# Side-chain swaps in a nanobody designed against a Lactobacillaceae cysteine desulfurase

Target, cysteine desulfurase from Lactobacillaceae (possibly a single domain): MAFQKLVQVDGDSKSYEINAKIKKYSLLDLGFVKTNNGVYNLERSLDPTSPYNQGIKLKVSVSKDLDGLKMSTVTGNGLRAVNIFKREEDQPLVEQYHYLLNSLIDREVLKVHA

Starting nanobody, numbered sequentially along the chain: EVQLQASGGGLVQAGGSLRLSCAASRSVSSFYITGWYRQAPGKQRELVASITSFGTTYYPDSVKGRFAISRDNAENTVYLQMNSLKPEDTAVYYCNTIYGLNKDFWGQGTQVTVSS

The two are predicted to dock like this:
């Protein structure tokens, strides 16, 4: 999956983009991990009892120049994309997903595309 | 930057009730997950109740039906109502919240002692 300026997770009604005010410090403080290639990665389980439990998770990547975004919801091993918006039983995962994205918006990492 | 203050512990006879309070320095409706944990001497800390920002609750079987977690947004407080208390519920109880993506905040513990 390539970095893009605008990302819509499969099944989501909203699109997101990197906030122009983004800071590297904010990414690290939020728990992003910088790779050897300079990419910032975040993975978080969507489990409603603990973000540290295994299960379907949100992956977010920010390019080294802070201008490219990747975002997806995946299986716990990270190997396969999952559409969390299809099944009614996945609604708690959708709620956790929105909480995590709102946290990124509040910290000026992302914004909702108008 | 989240400060939590747990209170409401004490000595109670078996079969009795207590309500624990966890007062927060920030709106409790903004917490990702808030939980009550307990730790008895020589044991690992264990979750006894949790509530999400959306109001979804979880209880382990050991306390289900006896404990209830709730929140009061006006008081910025999360409560643990403990009913039908047993001596094995004796522990130090802690509240914890996860705020934002990965920041854990813990309150100081409050002692609950259940006598037979």

All structures, and all judgments of whether binding rose, fell or held, were computed rather than measured.

## 1. Ile33Asn/Asn102Trp

The modelled interface after Ile33Asn/Asn102Trp, in CDR1 and CDR3, was plausibly less stable than that of the starting nanobody. Neither design could be placed reliably on the target, so contacts could not explain the difference. The starting sequence remained the reference.

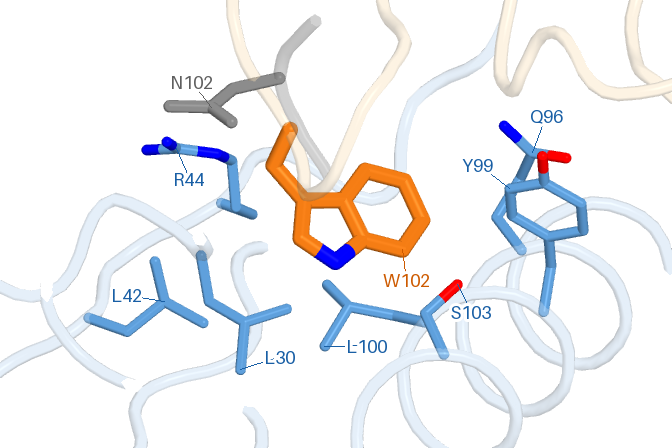
Asn102Trp near target Leu30, Arg44 and Leu100, with the old side chain gray, the new one orange and target residues blue. The close-ups each come from a single predicted structure, whose polar contacts are dashed; a bond that most other predictions lack is treated as absent in the text.

## 2. Tyr32Arg

Tyr32Arg, applied to CDR1, yielded a tighter predicted binder and became the reference. A defined pose emerged, in which Arg32 hydrogen-bonded to target Gln96 and the Ser45 backbone, packed against Tyr99 and Leu100, and made a main-chain hydrogen bond to Tyr99. Arginine's long stem and hydrogen-donating tip probably suited this partly nonpolar, partly polar site between strand and helix.

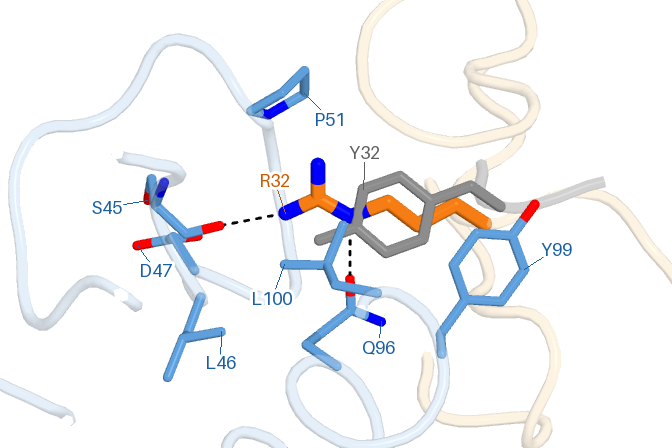
Tyr32Arg with target Ser45, Gln96, Tyr99 and Leu100.

## 3. Arg32Trp/Ile33Ala

For this binder, Arg32Trp/Ile33Ala was predicted to hinder binding severely and was discarded. No dependable pose remained. Tryptophan could hardly reproduce the hydrogen bonding of Arg32, while alanine removed most of a side chain that had packed against target Pro48, Thr49, Ser50 and Gln96. Either swap could have been responsible.

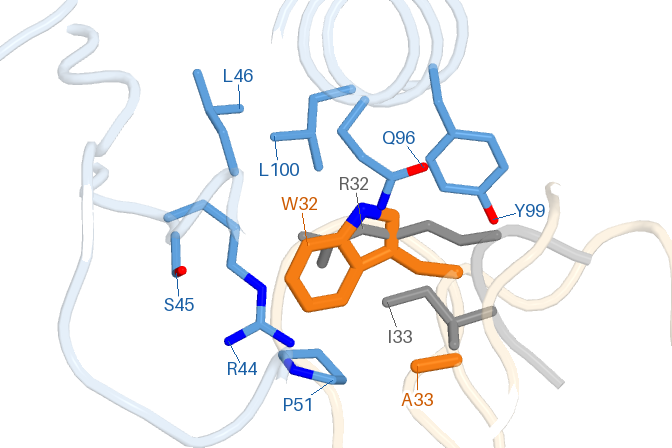
Arg32Trp/Ile33Ala with target Ser45, Pro51, Gln96 and Tyr99.

## 4. Ser50Phe

With Ser50Phe in CDR2, the reference remained the better predicted binder. The nanobody's Ser50 had hydrogen-bonded to the backbone of target Thr49, whereas the variant's placement was uncertain. Phenylalanine lacks the hydroxyl and may also have crowded the target loop.

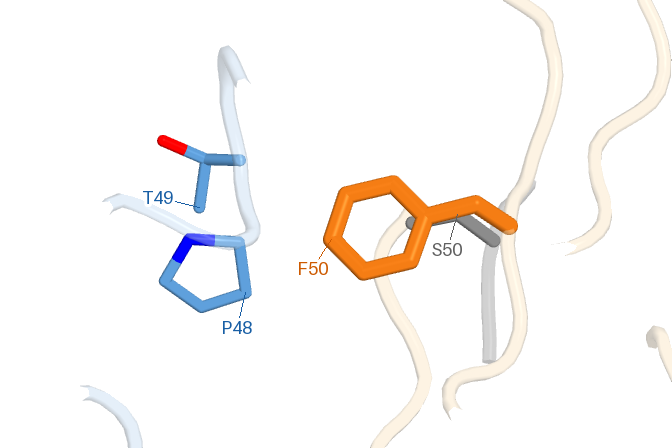
Ser50Phe with target Pro48 and Thr49.

## 5. Phe31Arg/Asp104Phe

The computed interface after Phe31Arg/Asp104Phe was plausibly far less stable, and the reference was kept. Phe31 in CDR1 had only grazed target Tyr99, while Asp104 in CDR3 had hydrogen-bonded to target Tyr52. Removing that acceptor might explain why the pose became unreliable, although the swaps were not separated.

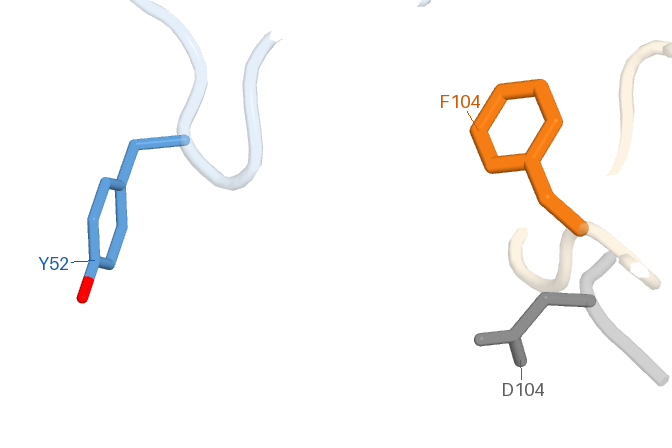
Asp104Phe with target Tyr52.

## 6. Tyr58Leu/Leu101Asn

Tyr58Leu/Leu101Asn yielded a much looser predicted binder and was dropped. Tyr58 in CDR2 had rested on target Thr49. Leu101 in CDR3 had packed among target Leu30, Leu100, Ser103 and Leu104, with a main-chain hydrogen bond to Arg44. The variant had no settled pose, perhaps because a polar amide suited that leucine-rich patch poorly, though the Tyr58 swap may have contributed.

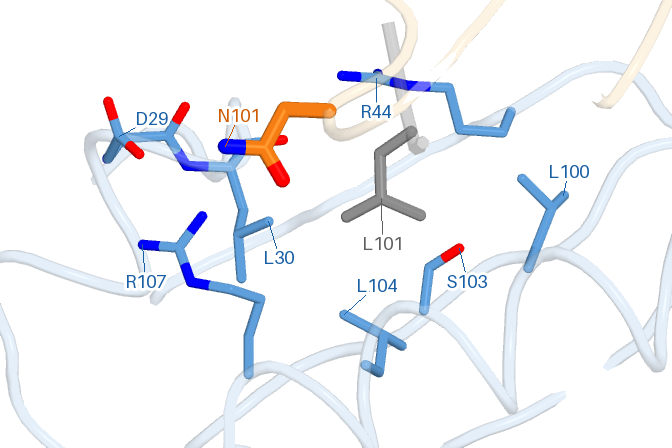
Leu101Asn, laid onto the earlier design's pose, with target Leu30, Arg44, Leu100 and Leu104.

## 7. Tyr58Asp/Leu101Ala

Tyr58Asp/Leu101Ala was expected to hinder binding greatly, so the reference stood. The model again failed to place the nanobody reliably. Alanine was probably too short to fill the target's leucine patch, and aspartate offered little surface to pack on target Thr49. Their separate effects were unknown.

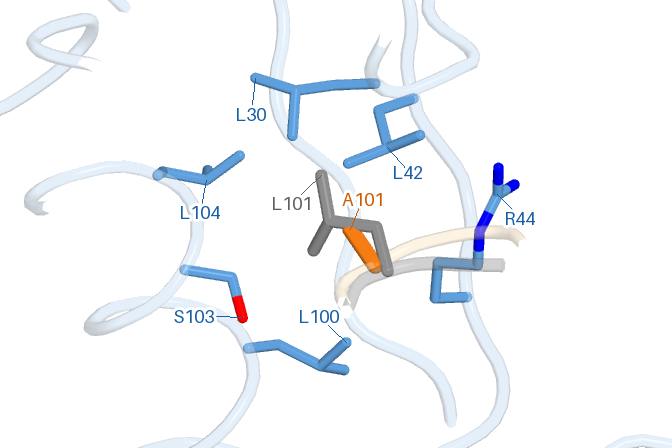
Leu101Ala with target Leu30, Leu100, Ser103 and Leu104.

## 8. Ile33Pro

Against Ile33Pro, the reference was still the better predicted binder. The variant lacked a trustworthy pose. Proline may have failed to reproduce isoleucine's packing on the target's Pro48–Ser50 loop and Gln96, and its constrained backbone could have distorted CDR1 beside Arg32.

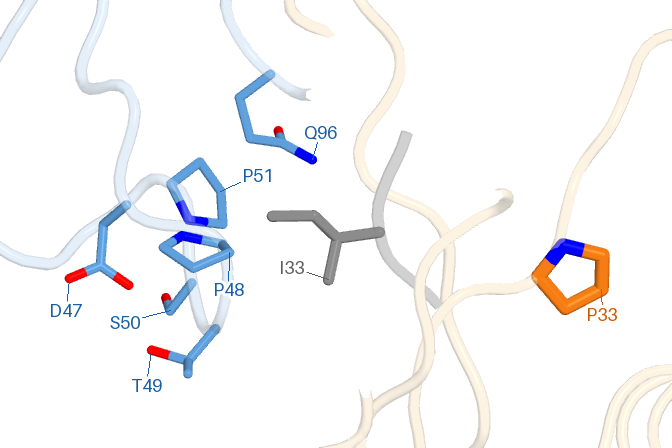
Ile33Pro, laid onto the earlier design's pose, with target Pro48, Thr49, Ser50 and Gln96.

## 9. Lys103Tyr

The modelled interface after Lys103Tyr was plausibly as stable as before, and the swap was not retained. Lys103 in CDR3 had made no persistent contact, and tyrosine merely brushed target Asp29. The position appeared to lie at the rim, where side-chain chemistry mattered little.

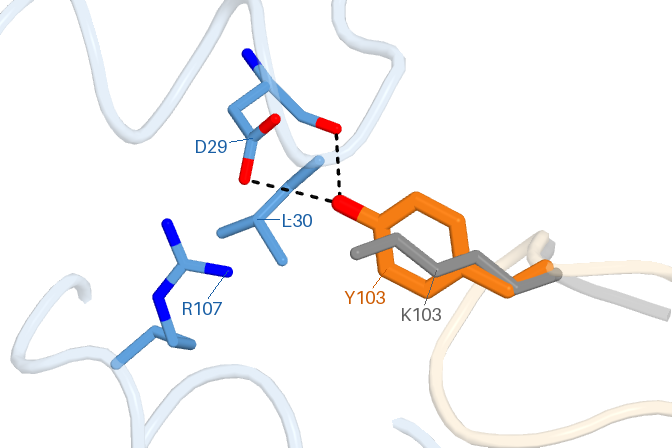
Lys103Tyr with target Asp29, Leu30 and Arg107.

## 10. Ile33Asp

Ile33Asp yielded a far looser predicted binder and was set aside. The packing on target Pro48, Thr49, Ser50 and Gln96 gave way to an undefined pose. Burying a carboxylate without a compensating charge is costly, which may explain why this setback exceeded that of proline.

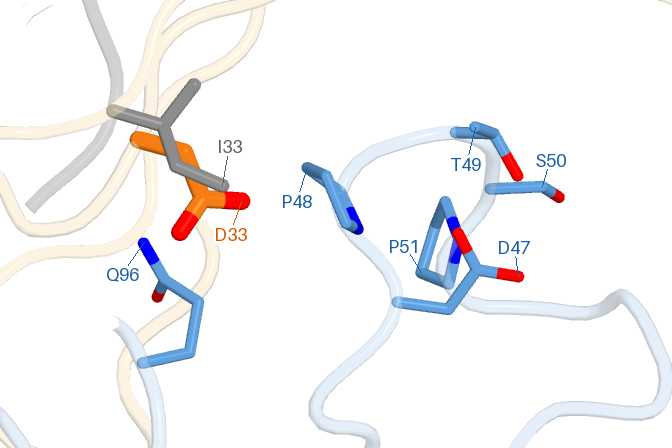
Ile33Asp with target Asp47, Pro48, Ser50 and Gln96.

## 11. Ser53Phe/Phe54Ile

For this binder, Ser53Phe/Phe54Ile in CDR2 was predicted to help binding, and both swaps entered the reference. Ser53 had packed only on target Tyr99, whereas Phe53 also reached Glu95. Ile54 preserved the packing of Phe54 on Glu95. Broader coverage of this helix may have helped, but neither swap was tested alone.

Elsewhere, the nanobody's Arg32, Tyr37 and Tyr58 gained packing on target Gln96, Tyr52 and Pro48, respectively. Its Thr56 lost both packing on target Pro92 and a hydrogen bond to Glu95.

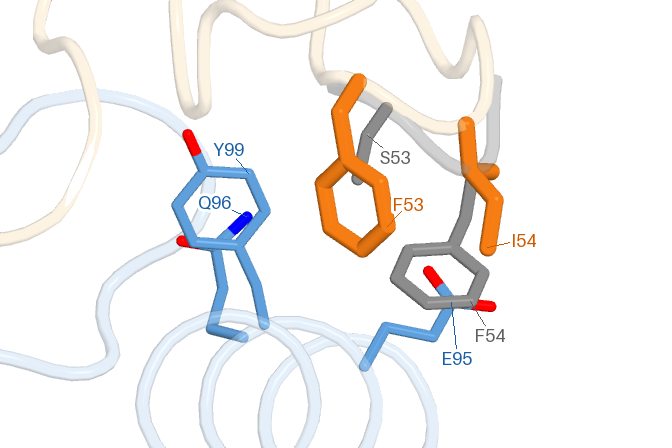
Ser53Phe/Phe54Ile with target Glu95, Gln96 and Tyr99.

## 12. Thr56Arg

With Thr56Arg in CDR2, the reference was outperformed by a wide predicted margin, and the variant replaced it. Thr56 had been left only skimming target Glu95. Arg56 formed a salt bridge with that glutamate and packed against both it and Pro92. Greater reach and complementary charge probably accounted for the gain.

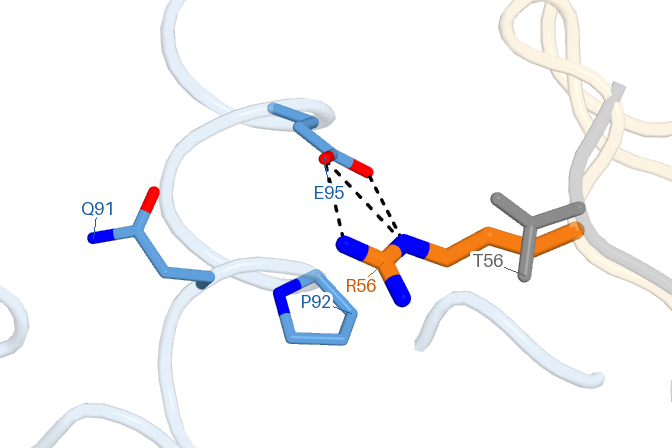
Thr56Arg with target Gln91, Pro92 and Glu95.

## 13. Phe31His/Tyr58Arg

The computed interface after Phe31His/Tyr58Arg was plausibly less stable, and the reference was unchanged. His31, like phenylalanine, only grazed target Tyr99. Arg58 kept tyrosine's packing on target Thr49 but not on Pro48. The nanobody's Ile33 gained contact with Thr49, while its Asn96 lost a hydrogen bond to target Tyr52 and its Asp104 stopped packing there. Aromatic rings stack well on proline, so position 58 was the likelier, though unproven, cause.

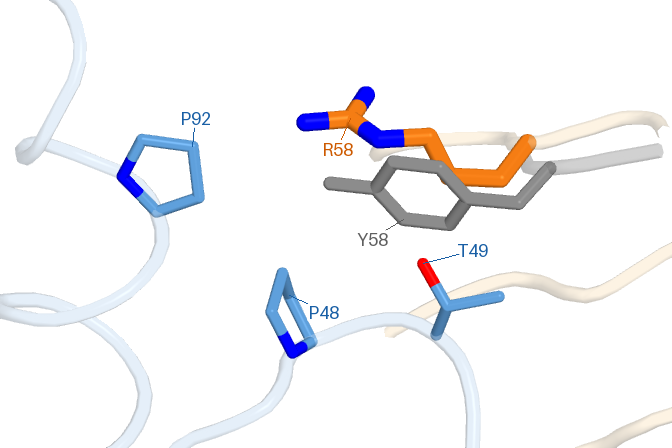
Tyr58Arg with target Pro48, Thr49 and Pro92.

## 14. Ile33Ala

Ile33Ala, applied alone, yielded a looser predicted binder and was not adopted. Isoleucine had packed on target Pro48, Ser50 and Gln96, whereas alanine scarcely reached Pro48. The nanobody's Leu47 and Ser50 gained packing on target Thr49, but its Ser50 lost the hydrogen bond to that residue's backbone. Framework Tyr37 lost its hydrogen bond to target Ser50 and its packing on Tyr52. Isoleucine's bulk thus seemed to seat the target loop for neighboring contacts.

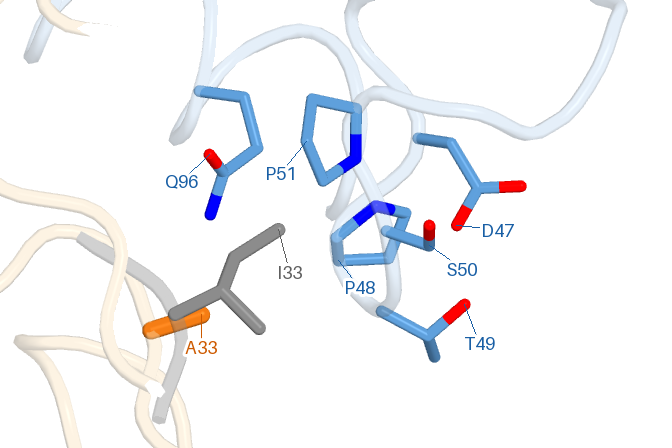
Ile33Ala with target Pro48, Thr49, Ser50 and Gln96.

## 15. Thr52Lys/Phe53Thr

Thr52Lys/Phe53Thr in CDR2 was predicted to hinder binding strongly and was rejected. Thr52 had packed on target Pro48, and Phe53 on Glu95 and Tyr99, but the variant could not be positioned with confidence. A long, charged lysine may have fitted poorly beside the proline, while threonine would have covered less of the helix.

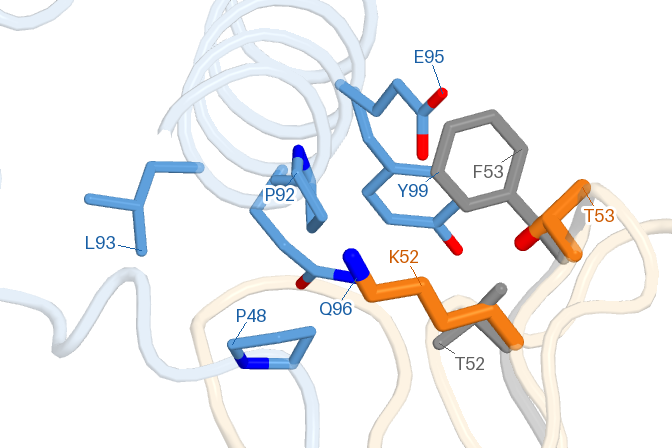
Thr52Lys/Phe53Thr, laid onto the earlier design's pose, with target Pro48, Glu95 and Tyr99.

## 16. Leu101Arg/Asp104Glu

Against Leu101Arg/Asp104Glu, the reference remained by far the better predicted binder. No reliable pose was obtained. Arginine would have brought charge into the target's leucine patch, near Arg44, and the longer glutamate may have disturbed the hydrogen bond and packing of Asp104 on target Tyr52. Every Leu101 replacement had fared badly, although always alongside a second swap.

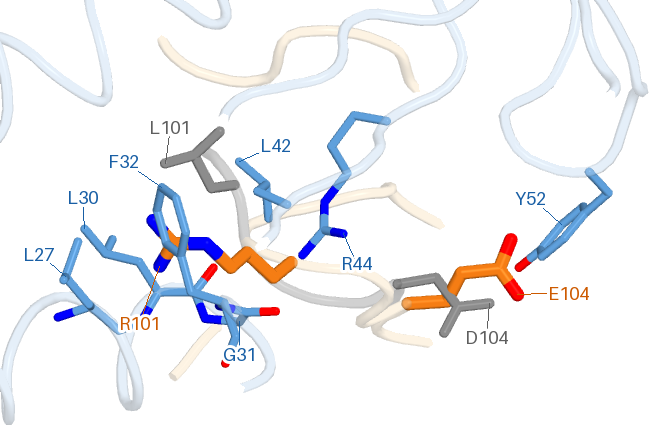
Leu101Arg/Asp104Glu, laid onto the earlier design's pose, with target Leu30, Arg44 and Tyr52.

## Final design and target preferences

The best design was variant 12, carrying Tyr32Arg/Ser53Phe/Phe54Ile/Thr56Arg. It had a confidently modelled interface and far better predicted binding than the start.

Final nanobody: EVQLQASGGGLVQAGGSLRLSCAASRSVSSFRITGWYRQAPGKQRELVASITFIGRTYYPDSVKGRFAISRDNAENTVYLQMNSLKPEDTAVYYCNTIYGLNKDFWGQGTQVTVSS

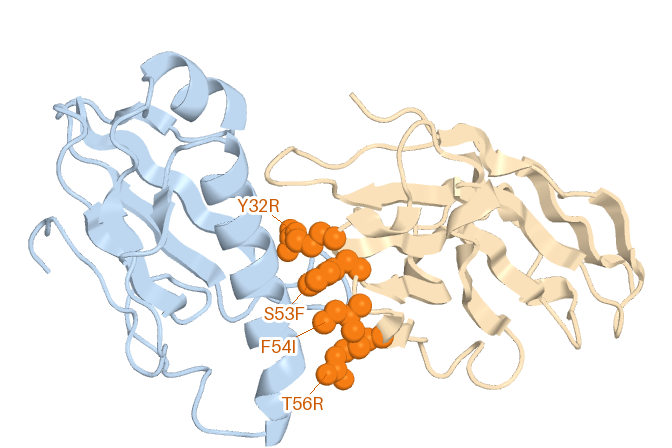
The final complex, with the target pale blue, the nanobody pale orange and side chains that differ from the start as orange spheres.

Along the target helix bearing Glu95 and Tyr99, the predictions favored long, positively charged side chains at two nanobody positions, each supported by a single swap. Arg32 linked the helix to the target's Ser45 backbone, and Arg56 paired with Glu95. The nonpolar Phe53/Ile54 pair added coverage. The nanobody's Leu101 filled the adjoining leucine patch, which appeared to need a sizeable hydrophobic residue.

At the target's Pro48–Tyr52 loop, the predictions favored a branched nonpolar residue at nanobody position 33 and a small hydroxyl-bearing one at 50. With less certainty, they supported keeping Thr52 and aromatic Tyr58 against target Pro48, and Asp104 as a hydrogen-bond partner for target Tyr52. The nanobody's Tyr37, Asn96 and Trp106 also engaged that tyrosine but were never varied, while position 103 tolerated tyrosine without benefit.

The predictions argued against alanine, proline or aspartate at nanobody position 33 and aromatic bulk at 50. On the evidence of paired swaps only, they also disfavored tryptophan at 32 and small, polar or charged residues at 101.